The target was the CS domain of human protein SGT1 homolog: QSKIKYDWYQTESQVVITLMIKNVQKNDVNVEFSEKELSALVKLPSGEDYNLKLELLHPIIPEQSTFKVLSTKIEIKLKKPEAVRWEKLE

The starting antibody Fv, with VH and VL each numbered sequentially, was: VH: QVQLVQSGAEVKKPGSSVKVSCKASGYSFSVYPISWVRQAPGQGLEWMGRILPVYDSTNYAQKFQGRVTITADKSTSTAYMELSSLRSEDTAVYYCARGLITDKGYSGLDYWGQGTTVTVSS VL: QSVLTQPPSASGTPGQRVTISCSGSSSDSGFLSINWYQQLPGTAPKLLIYDNNQRPRGVPDRFSGSKSGTSASLAISGLQSEDEADYYCAASDSINYAIVFGGGIKLTVL

Predicted starting complex, target first:
Amino acid sequence: QSKIKYDWYQTESQVVITLMIKNVQKNDVNVEFSEKELSALVKLPSGEDYNLKLELLHPIIPEQSTFKVLSTKIEIKLKKPEAVRWEKLE
Amino acid sequence: QVQLVQSGAEVKKPGSSVKVSCKASGYSFSVYPISWVRQAPGQGLEWMGRILPVYDSTNYAQKFQGRVTITADKSTSTAYMELSSLRSEDTAVYYCARGLITDKGYSGLDYWGQGTTVTVSS
Amino acid sequence: QSVLTQPPSASGTPGQRVTISCSGSSSDSGFLSINWYQQLPGTAPKLLIYDNNQRPRGVPDRFSGSKSGTSASLAISGLQSEDEADYYCAASDSINYAIVFGGGIKLTVL
């Protein structure tokens, strides 16, 4: 499954994922959160669909998790229920 | 809407046990803690303990350590509090309440059940 | 062992400002967050203030909280007759994973 490059880092309260996708509008992006899964569907400017589905290493709080579409990236914030350090994302 | 609905009133004899249920709806049950708080007639609020269901992790107030057991069933979104070796002093209203998680840690109980009256009499 | 002390009662008249205090013994007070609850007769408590001074949605801004050292205060401005209730402060102890309630204070609106 083909993936667009992304980076991530964490704080005590959240995990931040940055998708390196330029020139998408918010209407082109669907992000769904569940306790152990992140799902992102993006309509690329090329007309192709990008799918990212991550089975998360630790649980998140879906209702407090958010995303933001910027001109050069999509920023996703996953809220931690406890300050547990993630050794890896999945 | 977040809602916590508790089981009905109980009348118990000294020496027995009681198990109160708390059915949660309207939020991601397993990733928020549930606390139990009781209030004897004419008295203040007393925290008994809490569970974070996703990790099955519990903390109990020292006063209740050894007598209280708090559990959760993630498949039914239901928390339980069992108090054993009941005495007349355990007559109280028992509340479940959802814990608020902030960057400062465990803080506040933002949604409360309606309360369950437990009466211990001989 | 943390203990929160509140006076047993307070009173005020409609339209006035009332301040309700809560005092704790000092240990790891820098880690404690103070919450305030209102309990109307015959009902479950309601969260008014969390993290010392934050209001949940739906709580009017005439309720305000503050904390200084081991002391905390709840201020109620524009006092109304429906504010007659019991008020509890509480502290989270993140080291012992405990919550401690104050003894409660009965506010009478005259």

Every structure and binding outcome here comes from prediction, and nothing was measured.

In the first step, once VH V31K was introduced, the predicted interaction weakened. The replacement put a long, positively charged side chain in place of a small hydrophobic one in CDR-H1. Neither the starting design nor this variant could be placed reliably on the target, so no contact explained the decline.

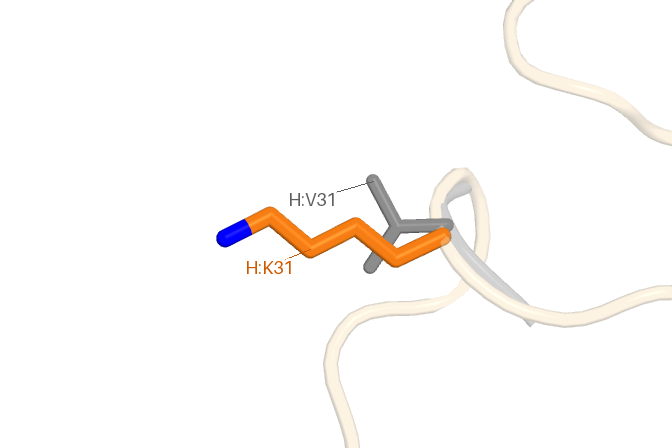
VH V31K, with the old binder laid onto the new pose, the old side chain gray and the new one orange; target residues, blue in close-ups, are too distant to be drawn. These views use one predicted model apiece and draw its polar contacts as dashes; a bond that most other predictions lack is treated as absent in the text.

VH G99T+I101F was predicted to be unfavorable for binding. Both replacements added bulk to CDR-H3, and losing glycine may have restricted the loop's shape. The pose remained uncertain, and neither could be blamed alone.

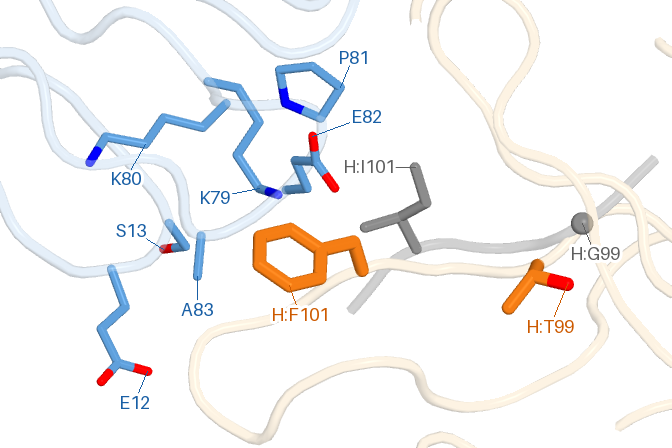
VH G99T+I101F, with target Glu12, Ser13 and Lys79 through Ala83.

The modelled grip of the VH Y32Q+I101M variant neither tightened nor loosened appreciably. It traded a CDR-H1 ring for an amide and a branched CDR-H3 side chain for a flexible one, without settling into a convincing pose. The starting design was kept.

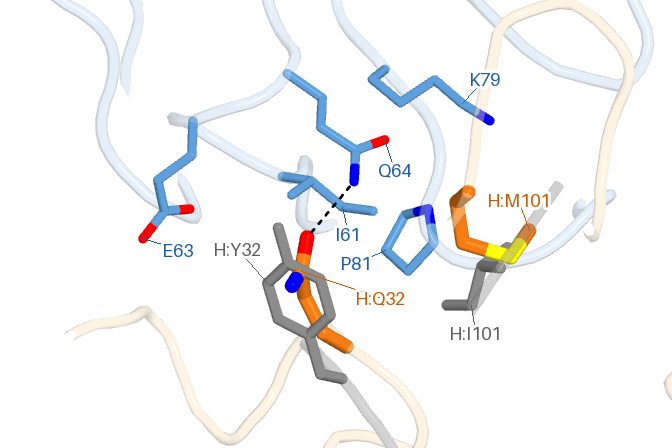
VH Y32Q+I101M, with target Ile61, Glu63, Gln64, Lys79 and Pro81.

The VH S30N variant was computed to be about as good a binder as the best design so far. Asparagine kept this CDR-H1 position small and polar, which may be why it mattered little. The binding mode stayed unresolved, and the replacement was not retained.

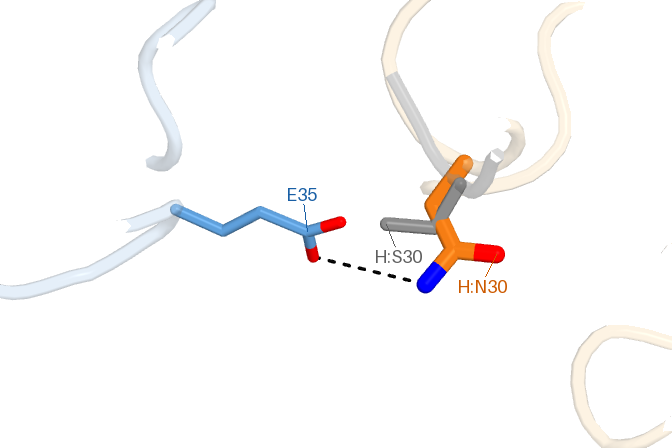
VH S30N, with target Glu35.

With VH D103Y introduced, the predicted interaction weakened. CDR-H3 lost a negative charge and gained a large ring. Either might have been costly, but there was no dependable pose to distinguish them.

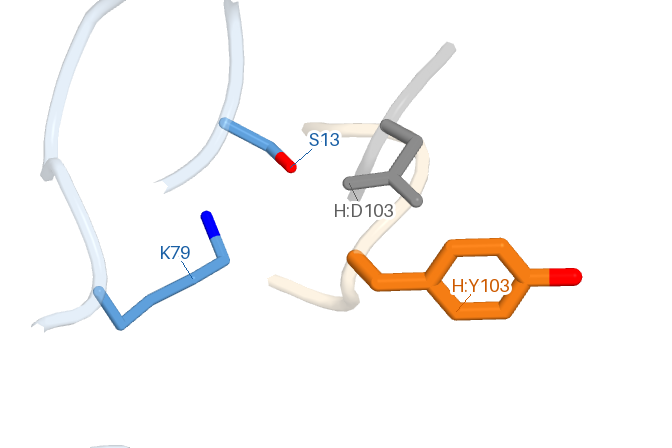
VH D103Y, with target Ser13 and Lys79.

VH S30H was unfavorable for predicted binding. Since asparagine had been tolerated here, the bulkier, more rigid imidazole may have been the difficulty, although no trustworthy contacts supported that reading.

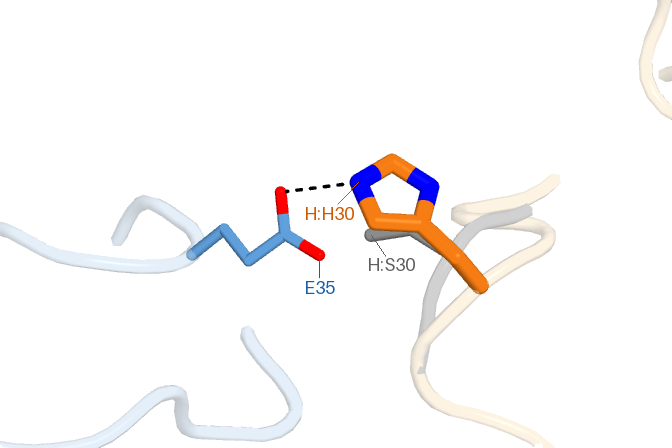
VH S30H, with target Glu35.

The computed grip of the VH S28N variant loosened. This was a modest change in CDR-H1, from a hydroxyl to a longer amide, and with the placement still uncertain its cost had no structural explanation.

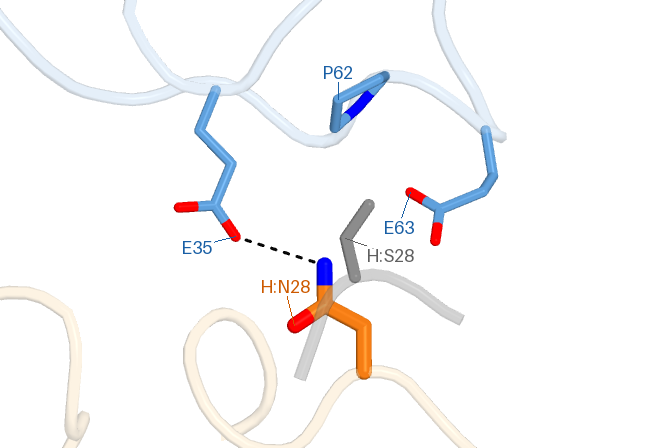
VH S28N, with target Glu35, Pro62 and Glu63.

The VH Y27N+V31Y variant was predicted to be a worse binder than the best design so far, still the starting sequence. It removed a ring at one CDR-H1 position and added one at another, and gave no reliable pose. As with V31K, a larger residue may have suited position 31 poorly, but Y27N could equally have been responsible.

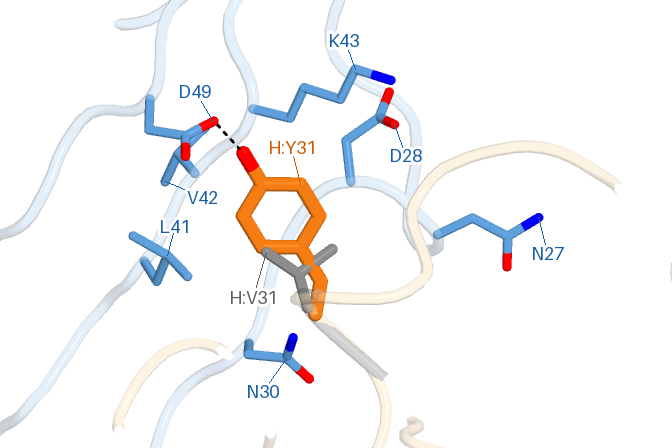
VH V31Y, with the old binder laid onto the new pose and target residues including Asn27, Asp28, Leu41 and Lys43.

Once VH S28W was introduced, the modelled interaction persisted essentially unaltered. Tryptophan was tolerated where asparagine had not been, so size alone did not seem to govern this position. The pose was again unsettled, and serine stayed.

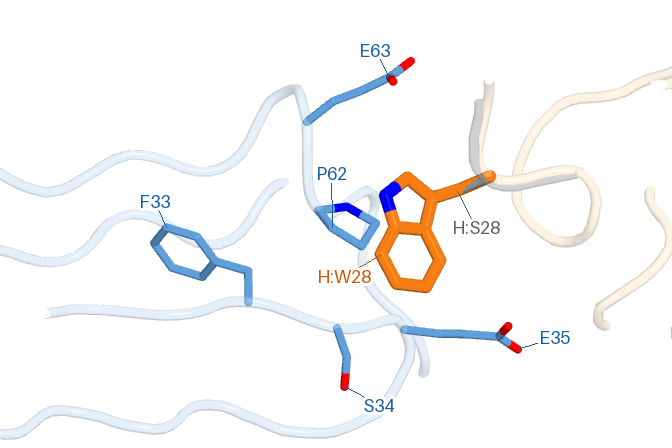
VH S28W, with target Phe33, Ser34, Glu35, Pro62 and Glu63.

VH I101V + VL F31R was favorable for predicted binding and became the best design so far. A credible pose now emerged. VH Val101, in CDR-H3, rested against target Ile61, and its backbone hydrogen-bonded to target Gln64. Valine keeps isoleucine's branched, hydrophobic character with one carbon fewer, which may have let the loop sit close enough for that bond. VL Arg31, in CDR-L1, made no persistent contact with the target, but exchanging phenylalanine for a charged residue could have acted indirectly. Neither replacement was tested alone, so the credit belonged to the pair, and both were carried forward.

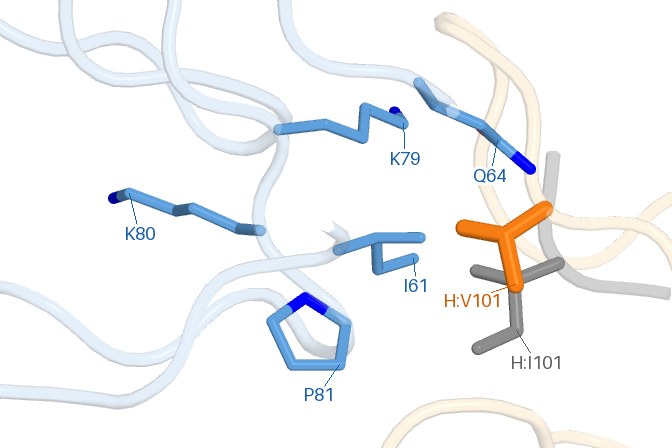
VH I101V, with target Ile61, Gln64, Lys79, Lys80 and Pro81.

The predicted grip of the VH Y27K variant tightened slightly, and the replacement was kept. Lysine, like the tyrosine before it, only grazed target Glu63. Nearby in CDR-H1, VH Tyr32 gained a hydrogen bond to target Gln64, while the VH Ser28 backbone lost one to Glu63. A positive charge near that glutamate may have helped, though no salt bridge appeared, and the small gain could also have reflected a shift of the loop.

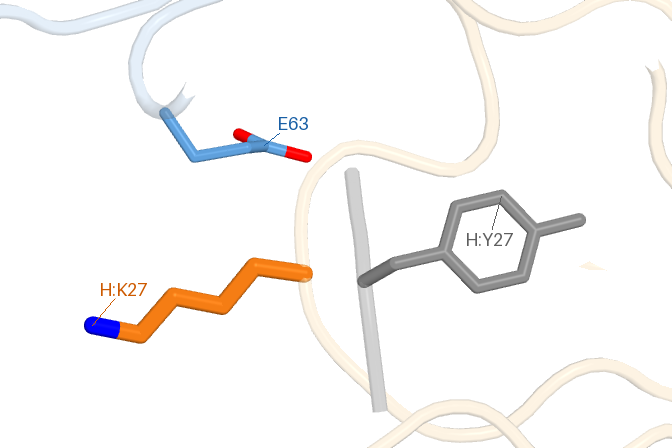
VH Y27K, with target Glu63.

The VH P33A+Y106F variant was modelled as about as good a binder as the best design so far, and was not adopted. Neither position, in CDR-H1 and CDR-H3 respectively, engaged the target steadily before or after. Elsewhere, VH Arg50 lost its salt bridge to target Glu82, VH Ser57 its hydrogen bond to the same residue, and VH Tyr32 its bond to target Gln64. New hydrogen bonds joined the VH Asp103 backbone to target Ser13 and VL Tyr97 to the backbone of target Pro81, perhaps compensating.

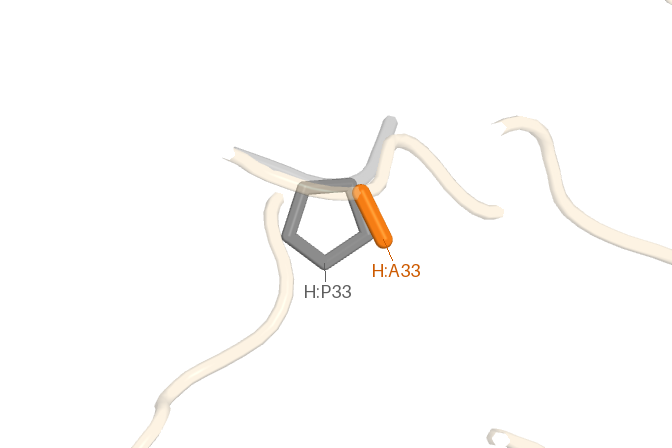
VH P33A, with no target residue near enough to be drawn.

Once VH Y106F was introduced alone, the predicted interaction strengthened, giving a new best design so far. Phenylalanine, like tyrosine, made no lasting target contact, but VH Val101 now also lay against target Pro81. Removing the hydroxyl may have adjusted how CDR-H3 sat. Comparison with the previous step suggested that P33A had cancelled this benefit, possibly because the rigid proline supported the surrounding loops.

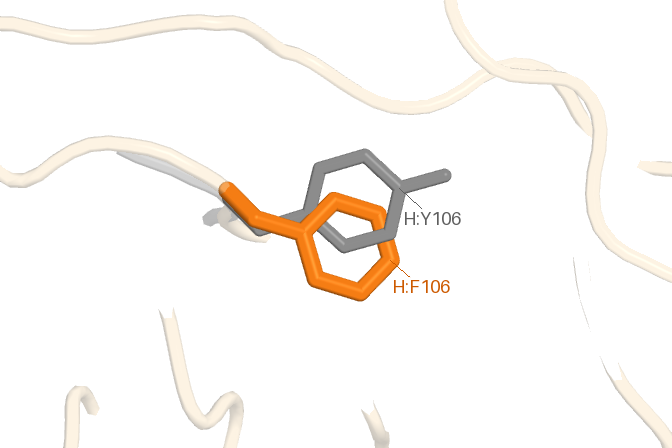
VH Y106F, with no target residue near enough to be drawn.

VH L52F was computed to be unfavorable for binding. In CDR-H2, leucine had nestled against target Pro81 and Glu82, whereas phenylalanine kept only Pro81. The salt bridge from VH Arg50 to Glu82 disappeared, as did the packing of VH Tyr55 against target Val84 and of VH Val101 against Pro81. New contacts from VH Asp103 to target Ser13 and from VL Tyr97 to the Pro81 backbone evidently did not compensate. The broad ring probably displaced its neighbors from a surface that leucine fitted.

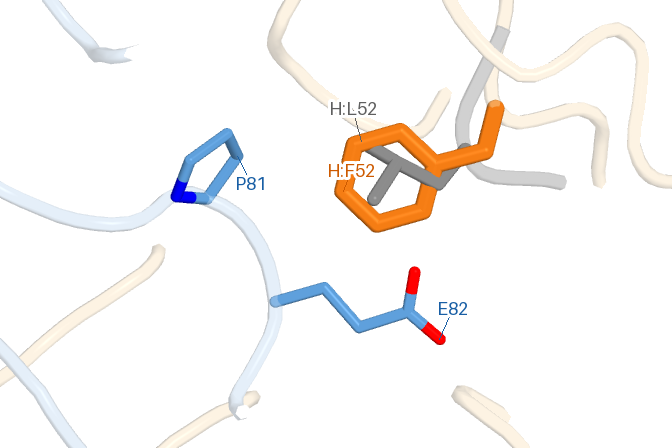
VH L52F, with target Pro81 and Glu82.

The modelled grip of the VH Y55T variant loosened greatly. This CDR-H2 tyrosine had spread across target Pro59, Glu82 and Val84, while threonine merely brushed the first two. The salt bridges from VH Arg50 to target Glu82 and from VH Asp103 to target Lys79 went too, along with the contact between VH Val101 and target Pro81. VL Tyr97 picked up Pro81, and the Asp103 backbone bonded to target Ser13. Threonine was apparently too short to replace a ring that helped seat the wider interface.

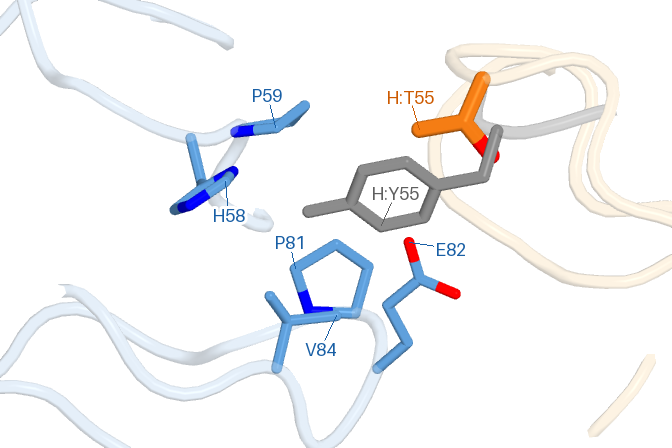
VH Y55T, with target His58, Pro59, Pro81, Glu82 and Val84.

The VH S30Y variant was predicted to be a far worse binder than the best design so far. Serine had hydrogen-bonded to target Glu35, whereas tyrosine only leaned against it, and VH Ser28 took over the hydrogen bonding. Meanwhile VH Tyr32 lost its packing against target Glu63, VH Arg50 its salt bridge to target Glu82, and VH Val101 its contact with target Pro81. Together with the earlier asparagine and histidine results, less secure structurally, this suggested room for a small polar residue but not a ring.

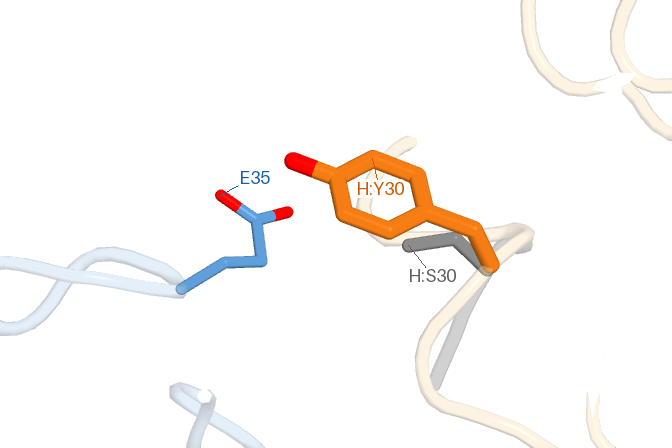
VH S30Y, with target Glu35.

The best design overall carried VH Y27K+I101V+Y106F and VL F31R. It was predicted to bind far better than the start, with moderate confidence in its interface, and its sequence was: VH: QVQLVQSGAEVKKPGSSVKVSCKASGKSFSVYPISWVRQAPGQGLEWMGRILPVYDSTNYAQKFQGRVTITADKSTSTAYMELSSLRSEDTAVYYCARGLVTDKGFSGLDYWGQGTTVTVSS VL: QSVLTQPPSASGTPGQRVTISCSGSSSDSGRLSINWYQQLPGTAPKLLIYDNNQRPRGVPDRFSGSKSGTSASLAISGLQSEDEADYYCAASDSINYAIVFGGGIKLTVL

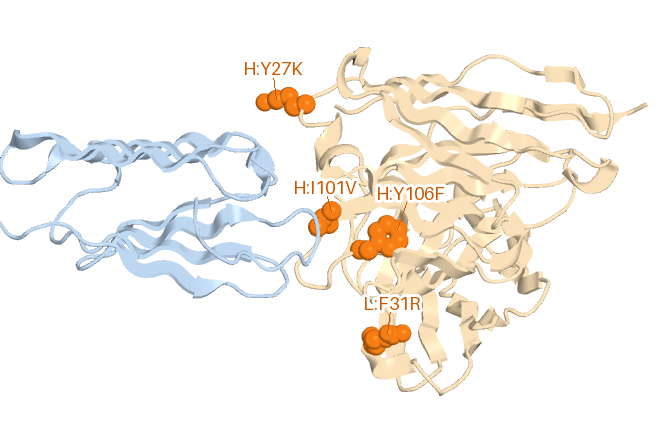
The whole final complex, with the target pale blue, the binder pale orange and the side chains that differ from the start as orange spheres.

The predictions favored an interface carried mostly by VH, with compact hydrophobic side chains over target Ile61 and Pro81. VH Val31 and Val101 touched both, while VH Leu52 covered Pro81 and Glu82. Beside them, VH Val54 met target Pro59, and the aromatic ring of VH Tyr55 spanned target Pro59, Glu82 and Val84.

Around this patch, the models favored polar partners for the target's charges. VH Ser30 bonded to target Glu35, and VH Ser28 and Tyr32 to target Glu63. Target Glu82 received a salt bridge from VH Arg50, a hydrogen bond from VH Ser57 and packing from VL Tyr97. Target Lys79 paired with acidic VH Asp103 and the VH Thr102 backbone, and target Gln64 with the VH Val101 backbone.

Outside the main contacts, the predictions preferred phenylalanine at VH 106 and, slightly, lysine at VH 27, while VL Arg31 was supported only together with VH Val101. In VH they disfavored rings at 30 and 52, shortening Tyr55 and, on less certain poses, lysine at 31, asparagine at 28 and tyrosine at 103.